# Designing a minibinder against a Halomonas Sel1 repeat protein

The binder covers a mostly helical patch on its target, a Sel1 repeat family protein from Halomonas. Methionine, isoleucine, leucine and tyrosine side chains make the patch largely hydrophobic, a glycine leaves a low spot among them, and a lysine and an arginine place positive charge at one end.

Target sequence: MPRYPMKPCLLSLIVALAATPPSWAGNPLEAPPQGRMIDSYLAYGQFKMGRYVQAFDIWQRLAQAGDADAAFQLGVMLEDGRGTPADLEQALFYYRQASEGGSRRAAHRLAALYENGAHGLAADETLSEHYRNLAESPSPLDQAESPR

Starting binder, 76 residues: DDGLTPEEREEKNKRTRKKFRKRFPVLQEKMKSGTASELEQFEFYNMEYALENVKSPDRLVRILEALLNYFERERQ

Modelled complex:
Amino acid sequence: MPRYPMKPCLLSLIVALAATPPSWAGNPLEAPPQGRMIDSYLAYGQFKMGRYVQAFDIWQRLAQAGDADAAFQLGVMLEDGRGTPADLEQALFYYRQASEGGSRRAAHRLAALYENGAHGLAADETLSEHYRNLAESPSPLDQAESPR
Amino acid sequence: DDGLTPEEREEKNKRTRKKFRKRFPVLQEKMKSGTASELEQFEFYNMEYALENVKSPDRLVRILEALLNYFERERQ
Repeated sequence: MPRYPMKPCLLSLIVALAATPPSWAGNPLEAPPQGRMIDSYLAYGQFKMGRYVQAFDIWQRLAQAGDADAAFQLGVMLEDGRGTPADLEQALFYYRQASEGGSRRAAHRLAALYENGAHGLAADETLSEHYRNLAESPSPLDQAESPR
Repeated sequence: DDGLTPEEREEKNKRTRKKFRKRFPVLQEKMKSGTASELEQFEFYNMEYALENVKSPDRLVRILEALLNYFERERQ
């Protein structure tokens, strides 16, 4: 197991320690970054079926493996309270992870949240401008051949 | 990849397209008529998402191959 992917995973597991972290062997939370290419489609399909807990579990595994779009989807689910009680603090955690991973949608959402503030989040124009700049800046990764 | 030569990959892609062209209209009809099982509805949504969001034809056929294989196993 590569050392540095495990360290971010361990920190995430500590923060979300509602469940005992399992060993790697086939565990969805510690799957390697080369998980099945269809997992994002399976998560979307579950979401469309109204199976929000199952969609959350798949996207959480993908986010743990570094998928920025999956982290964005988790943020949206947590902000809206879909399949889980609404939790803005946890939504912000995943939005920040997604933004750091290159998600423009996450950066745009963070900019909006800091512009207006929200319940439990004070408005912050400096952070709002920071995330707006990230959402609007060109990125070489946005031109990679990924499905979205 | 699975180590296929370009010719083997193209032959497999042709089989995948043929299988998809047979399967997807059946799913569409079942969705319209309300006779799709939960698994078939789930299969439909996965394929619809791929069709709507994957721009590259080469990448699309590989995703459809993986989806067709996945749902064939789930039907077992």

Helix 2 of the binder makes most of the starting interface. Its Phe42 lies over target Gly45, among target Leu42, Gln46 and Met49. Nearby, binder Gln41 and Tyr45 also meet target Met49, and binder Glu38 forms a salt bridge with target Arg51. Binder Asn46, Tyr49, Ala50 and the loop residue Val54 gather around target Tyr41. From helix 3, binder Ile63, Leu67 and Tyr70 together cover target Met37, Ile38, Tyr41 and Leu42.

All structures and outcomes here come from a structure prediction model, and real binding may differ. Each design adds mutations to the running best, initially the starting binder, and is compared with it. Mutations always refer to the binder, and they carry forward only when a design becomes the running best.

1. Tyr45→Trp, Tyr49→Trp and Ile63→Met together are predicted to impair binding severely. In the starting binder, Tyr45 rests against target Lys48 and Met49, Tyr49 against target Tyr41 and Tyr44, and Ile63 against target Met37 and Tyr41. The variant cannot be placed reliably on the target. The larger rings may crowd the face of helix 2, but no single mutation can be blamed.

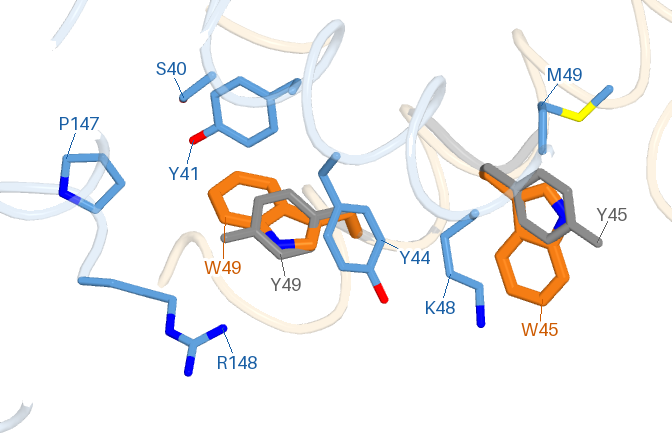
Tyr45→Trp and Tyr49→Trp overlaid near target Tyr41, Tyr44, Lys48 and Met49, with old side chains gray, new ones orange and target residues blue. In every panel, a dashed line is a polar contact in that particular model; the text goes by what most predictions agree on, which may be fewer bonds.

2. With Tyr49→His and Arg59→Met, the design is a much poorer predicted binder. Histidine offers a smaller, more polar ring where the tyrosine meets target Tyr41 and Tyr44, while binder Arg59, in helix 3, has no lasting target contact. That makes position 49 the likelier cause, though there is no dependable bound structure to confirm it.

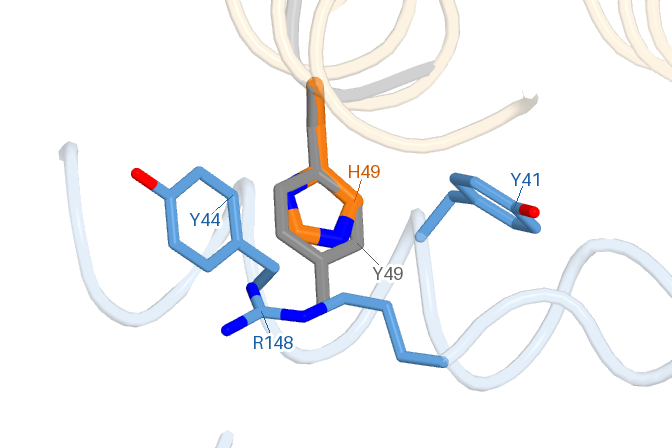
Tyr49→His overlaid beside target Tyr41, Tyr44 and Arg148.

3. Glu38→Asp, Asn53→His and Tyr70→Asn bring a large predicted loss, and the binding geometry becomes uncertain. Aspartate keeps the charge of binder Glu38 but may be too short to reach target Arg51. Asparagine has much less surface than binder Tyr70 for covering target Ile38 and Leu42. Binder Asn53 has no regular partner on the target to lose.

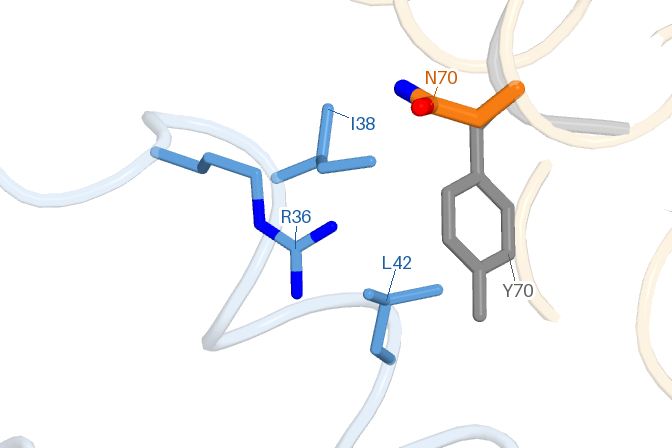
Tyr70→Asn overlaid near target Arg36, Ile38 and Leu42.

4. Arg59→Glu alone is predicted to improve binding. Neither side chain makes a persistent contact with the target, so contacts do not explain the gain. Reversing the charge might suit the basic residues around the site, or stabilize the beginning of helix 3, where acidic residues are generally favored. This design becomes the running best.

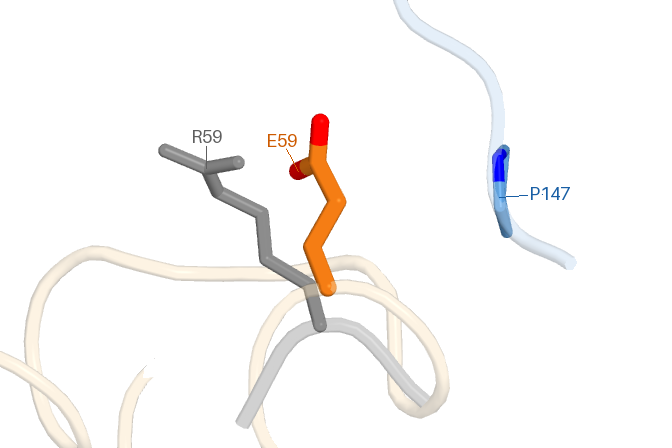
Arg59→Glu, shown with target Pro147.

5. The pair Phe42→Met and Ile63→Leu is computed to be highly unfavorable. It replaces the rigid ring over target Gly45 with a flexible chain and reshapes the side chain that meets target Met37 and Tyr41. No reliable complex emerges. Both replacements are hydrophobic, which suggests that shape also matters at one or both positions.

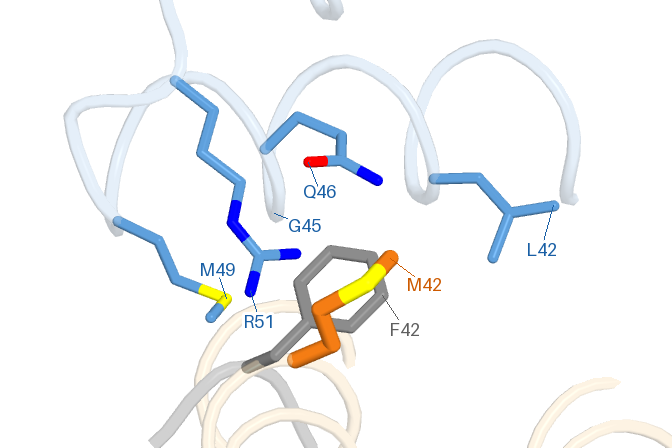
Phe42→Met among target Leu42, Gly45, Gln46, Met49 and Arg51.

6. For Phe42→Ile on its own, the predicted effect is strongly negative. The phenylalanine spans target Leu42, Gly45, Gln46 and Met49, whereas the isoleucine variant has no well-defined placement. Isoleucine branches at its β carbon, close to the backbone, and probably cannot reach as far into the hollow above the glycine. Here the loss belongs to position 42 alone.

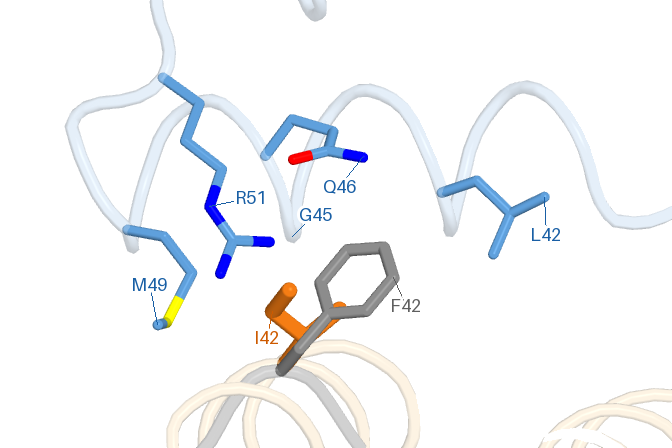
Phe42→Ile overlaid against target Leu42, Gly45, Gln46 and Met49.

7. Glu48→Tyr, Ala66→Val and Leu67→Phe give a far poorer predicted binder. Beforehand, binder Glu48 only grazes target Tyr44, Ala66 brushes target Met37 and Ile38, and Leu67 sits against target Ile38. Every replacement adds bulk, so crowding near target Ile38 is plausible, but the modelled complex is too uncertain to show it.

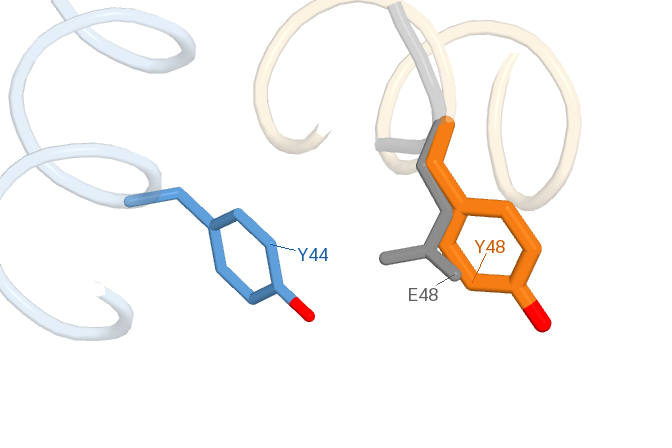
Glu48→Tyr overlaid next to target Tyr44.

8. Asn46→Met with Ser56→Asp is predicted to impair binding greatly. Binder Asn46 fits against target Tyr41 and Leu42 and hydrogen bonds to the backbone of that leucine, while the binder's loop residue Ser56 has no stable target contact. Methionine may be too long for this close approach of helices, although its contacts cannot be assigned and its effect is not isolated.

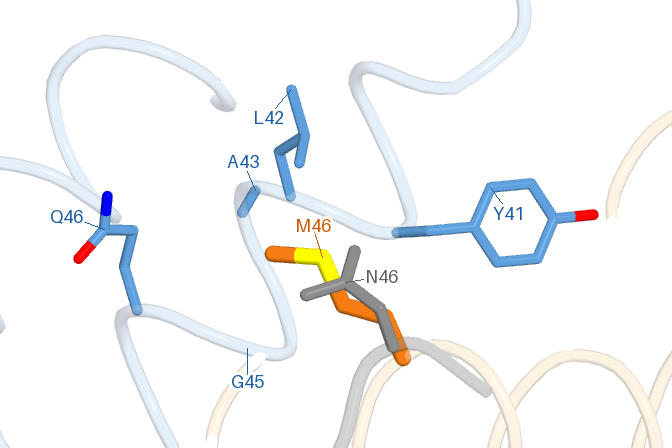
Asn46→Met overlaid near target Tyr41, Leu42 and Gly45.

9. Lys55→Tyr produces a predicted loss. The lysine, in the loop between binder helices 2 and 3, makes only marginal contact with target Glu145. The tyrosine finds no consistent partner, and the binder shifts on the target. A weak charge attraction may be lost, but so faint a contact explains little.

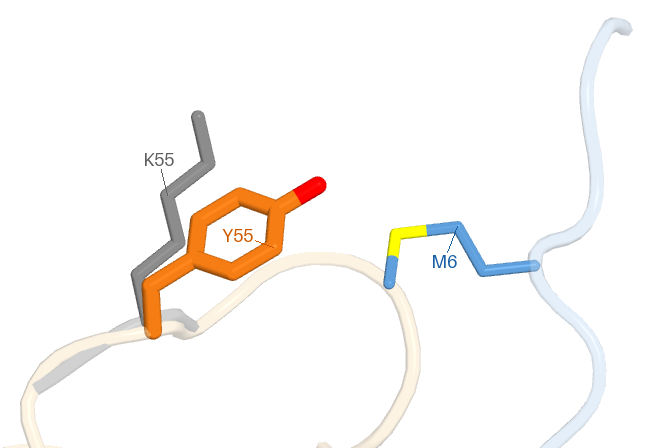
Lys55→Tyr with target Met6, the earlier binder superimposed on the new pose.

10. Glu38→Ala, Phe42→Val and Asp58→Lys are computed to be very unfavorable, leaving no trustworthy bound arrangement. Alanine cannot reproduce the glutamate's salt bridge to target Arg51 and offers less to target Met49. Valine is β-branched like the isoleucine of design 6, and smaller still. Either could account for the loss, while binder Asp58 has no steady contact to give up.

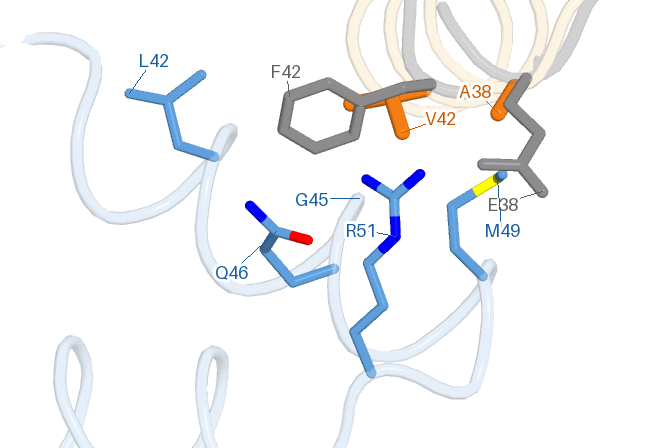
Phe42→Val and Glu38→Ala overlaid near target Gly45, Met49 and Arg51.

11. Phe42→Leu and Asn46→Val yield a predicted gain. The new leucine meets the same target residues as the ring did. Valine stays against target Tyr41 and Leu42, without the backbone hydrogen bond. As the binder shifts, its Leu67 moves from target Ile38 to Tyr41, and its Val54 leaves that tyrosine. A compact nonpolar residue plausibly suits position 46, though the two mutations are not separated. Both join Glu59 in the running best.

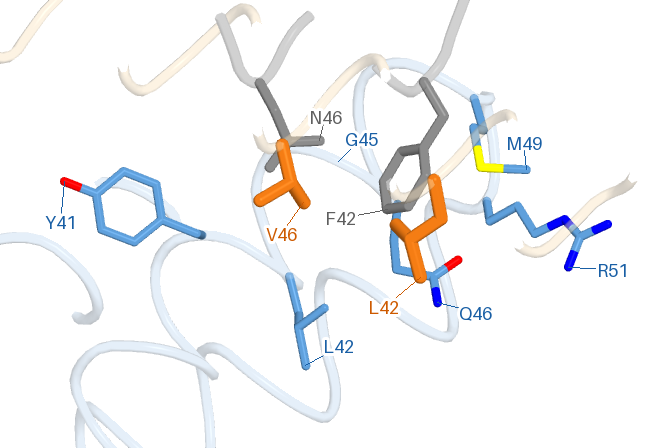
Phe42→Leu and Asn46→Val facing target Tyr41, Leu42, Gly45, Gln46 and Met49.

12. The predicted effect of Tyr45→Ser, Phe71→Trp and Glu74→Asp is negative. Serine hydrogen bonds to the backbone of target Gly45 and still meets Met49, but gives up the tyrosine's contact with target Lys48. The binder moves, its Glu48 and Glu52 form salt bridges with that lysine, and its Leu67 leaves target Tyr41. Tryptophan engages target Leu42 more fully than phenylalanine did, and binder position 74 stays out of the interface. Added polar contacts evidently need not make a better design.

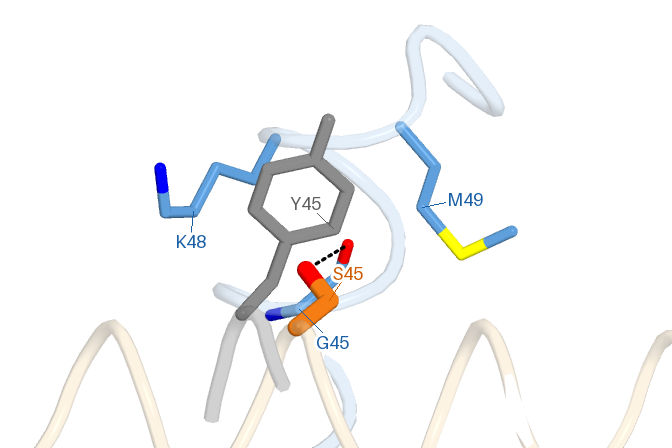
Tyr45→Ser beside target Gly45, Lys48 and Met49.

13. Leu42→Phe, Asn53→Thr and Val61→Ala make a better predicted binder. The ring returns to its place over target Gly45, threonine lightly touches target Tyr41, and binder position 61 has no regular target contact before or after. The binder resettles, with its Val54 back on target Tyr41 and its Leu67 switching back to target Ile38. Phenylalanine may fill the hollow better than leucine, but the credit belongs to the set, which becomes the running best.

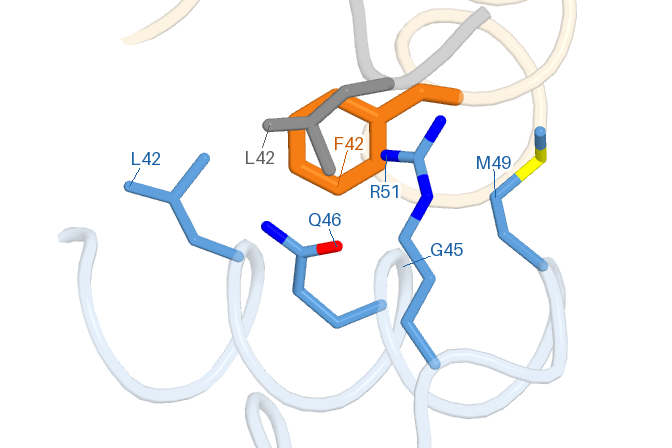
Binder Leu42→Phe among target Leu42, Gly45, Gln46 and Met49.

14. Tyr49→Val is computed to be roughly neutral. The binder adjusts its position, and valine meets target Tyr41 and Tyr44 as the tyrosine did. In this background an aromatic ring appears dispensable, perhaps because a small nonpolar surface suffices against the target's rings. The running best keeps Tyr49.

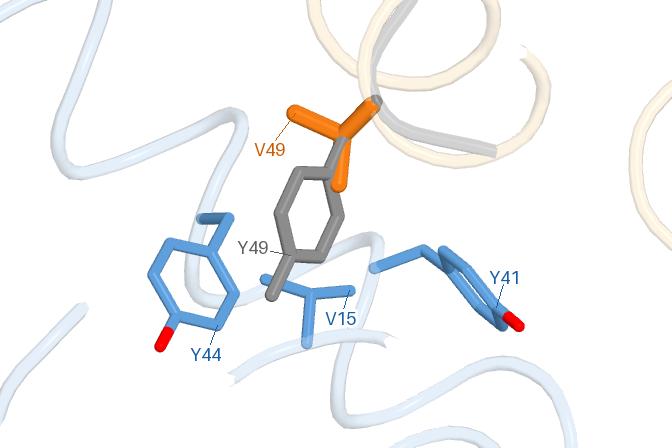
Tyr49→Val near target Tyr41 and Tyr44, the earlier binder superimposed on the new pose.

15. Gln41→Leu, Tyr49→Met and Leu67→Val lead to a large predicted loss. Each position keeps its partners: leucine lies on target Met49, methionine on target Tyr41 and Tyr44, and valine on target Ile38. Binder Ile63 even gains contact with target Met37. The contacts therefore leave this result unexplained.

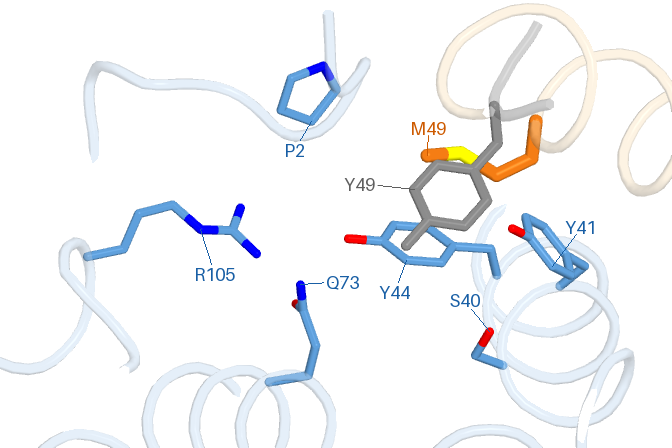
Tyr49→Met with target Ser40, Tyr41, Tyr44, Gln73 and Arg105.

16. Arg62→Ile leaves predicted binding essentially unchanged. The arginine, in helix 3, only skims target Met37, and isoleucine makes no sustained contact. This fits a peripheral position that contributes little, and the mutation is not carried forward.

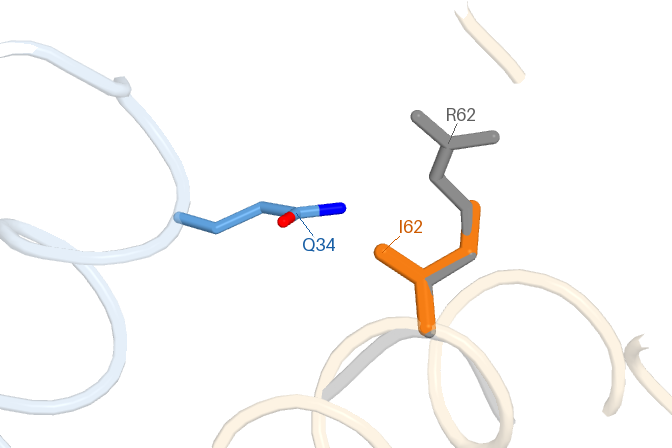
Arg62→Ile with target Gln34, the earlier binder superimposed on the new pose.

17. Gln41→Phe combined with Phe42→Met is predicted to impair binding sharply. The new phenylalanine meets target Met49 as glutamine did, and methionine retains target Leu42, Gly45, Gln46 and Met49, so no lost partner accounts for the result. Design 5 also has methionine at binder position 42, and design 15 also has a hydrophobic residue at 41. Both changes are suspect, but neither is tested alone.

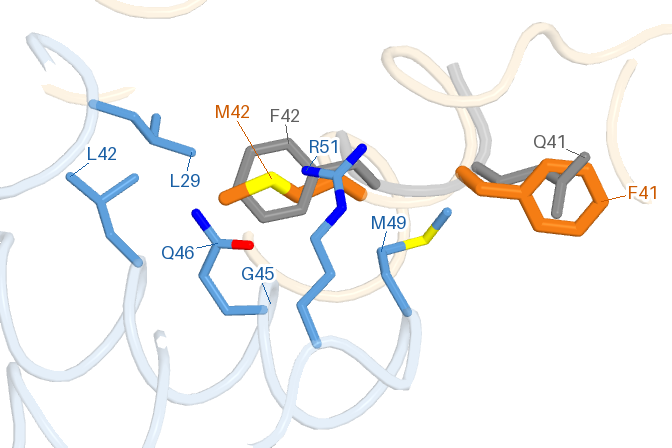
Phe42→Met and Gln41→Phe near target Leu42, Gly45, Gln46 and Met49.

18. Tyr45→Asp and Thr53→Asn are computed to be unfavorable. Aspartate still touches target Lys48 but no longer reaches Met49, and asparagine loses the threonine's light contact with target Tyr41. A negative charge beside a lysine might seem helpful, yet no salt bridge appears, and uncovering the methionine may be the greater cost.

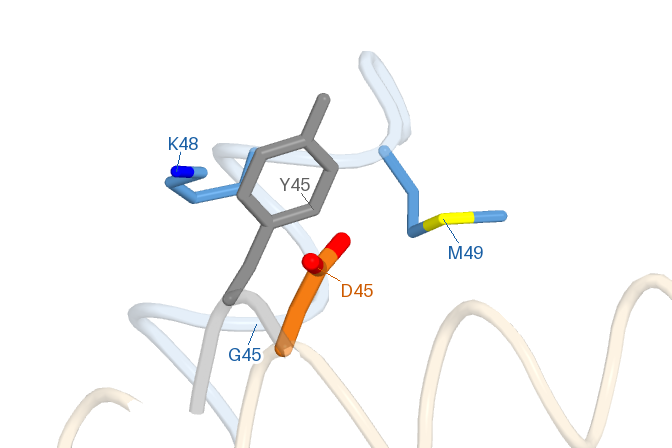
Tyr45→Asp beside target Gly45, Lys48 and Met49.

19. Phe42→Leu, Tyr45→Asp and Val46→Ser result in a poorer predicted binder. Binder positions 42 and 46 both lose target Leu42, and aspartate again misses target Met49. In exchange, serine hydrogen bonds to the backbone of target Tyr41, binder Glu48 forms a salt bridge with target Lys48, and binder Ile63 reaches target Met37. These additions seem not to repay the lost hydrophobic packing.

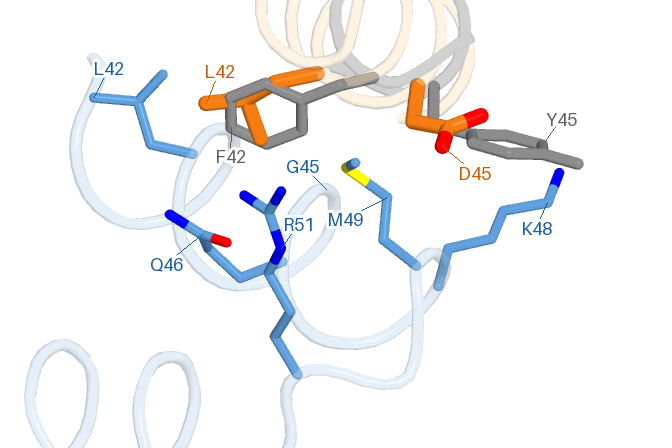
Phe42→Leu and Tyr45→Asp facing target Leu42, Gly45, Lys48 and Met49.

Design 13 is the best overall. It differs from the start by Asn46→Val, Asn53→Thr, Arg59→Glu and Val61→Ala, and it is a far better predicted binder, with a confidently modelled interface.

Final sequence: DDGLTPEEREEKNKRTRKKFRKRFPVLQEKMKSGTASELEQFEFYVMEYALETVKSPDELARILEALLNYFERERQ

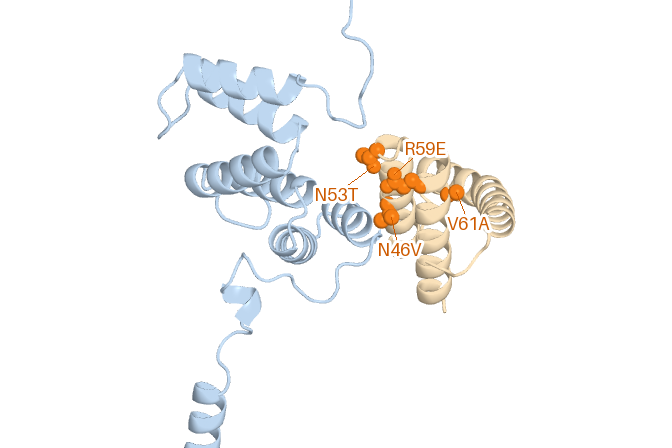
The whole final complex, with the target pale blue, the binder pale orange and side chains that differ from the start as orange spheres.

The predictions favor a binder that covers this target's hydrophobic patch with closely fitted side chains. On binder helix 2, position 42 does best with phenylalanine over target Gly45. Leucine is tolerated alongside Val46, isoleucine is strongly disfavored, and methionine and valine appear only in much poorer designs. The best designs place a compact valine at 46 against target Tyr41 and Leu42, and a tyrosine at 45 across target Lys48 and Met49. Binder position 49 accepts tyrosine or valine against the target's tyrosines.

Around this center, the favored binder keeps Glu38 paired with target Arg51, Gln41 beside target Met49, and Ala50 and Val54 on target Tyr41. Its helix 3 supplies Ile63, Leu67, Tyr70 and Phe71 to cover target Ile38, Tyr41 and Leu42, and glutamate is preferred to arginine at 59, outside the interface. The predictions argue against adding bulk at several interface positions at once, and against trading hydrophobic coverage for short polar side chains, even when new hydrogen bonds or salt bridges form.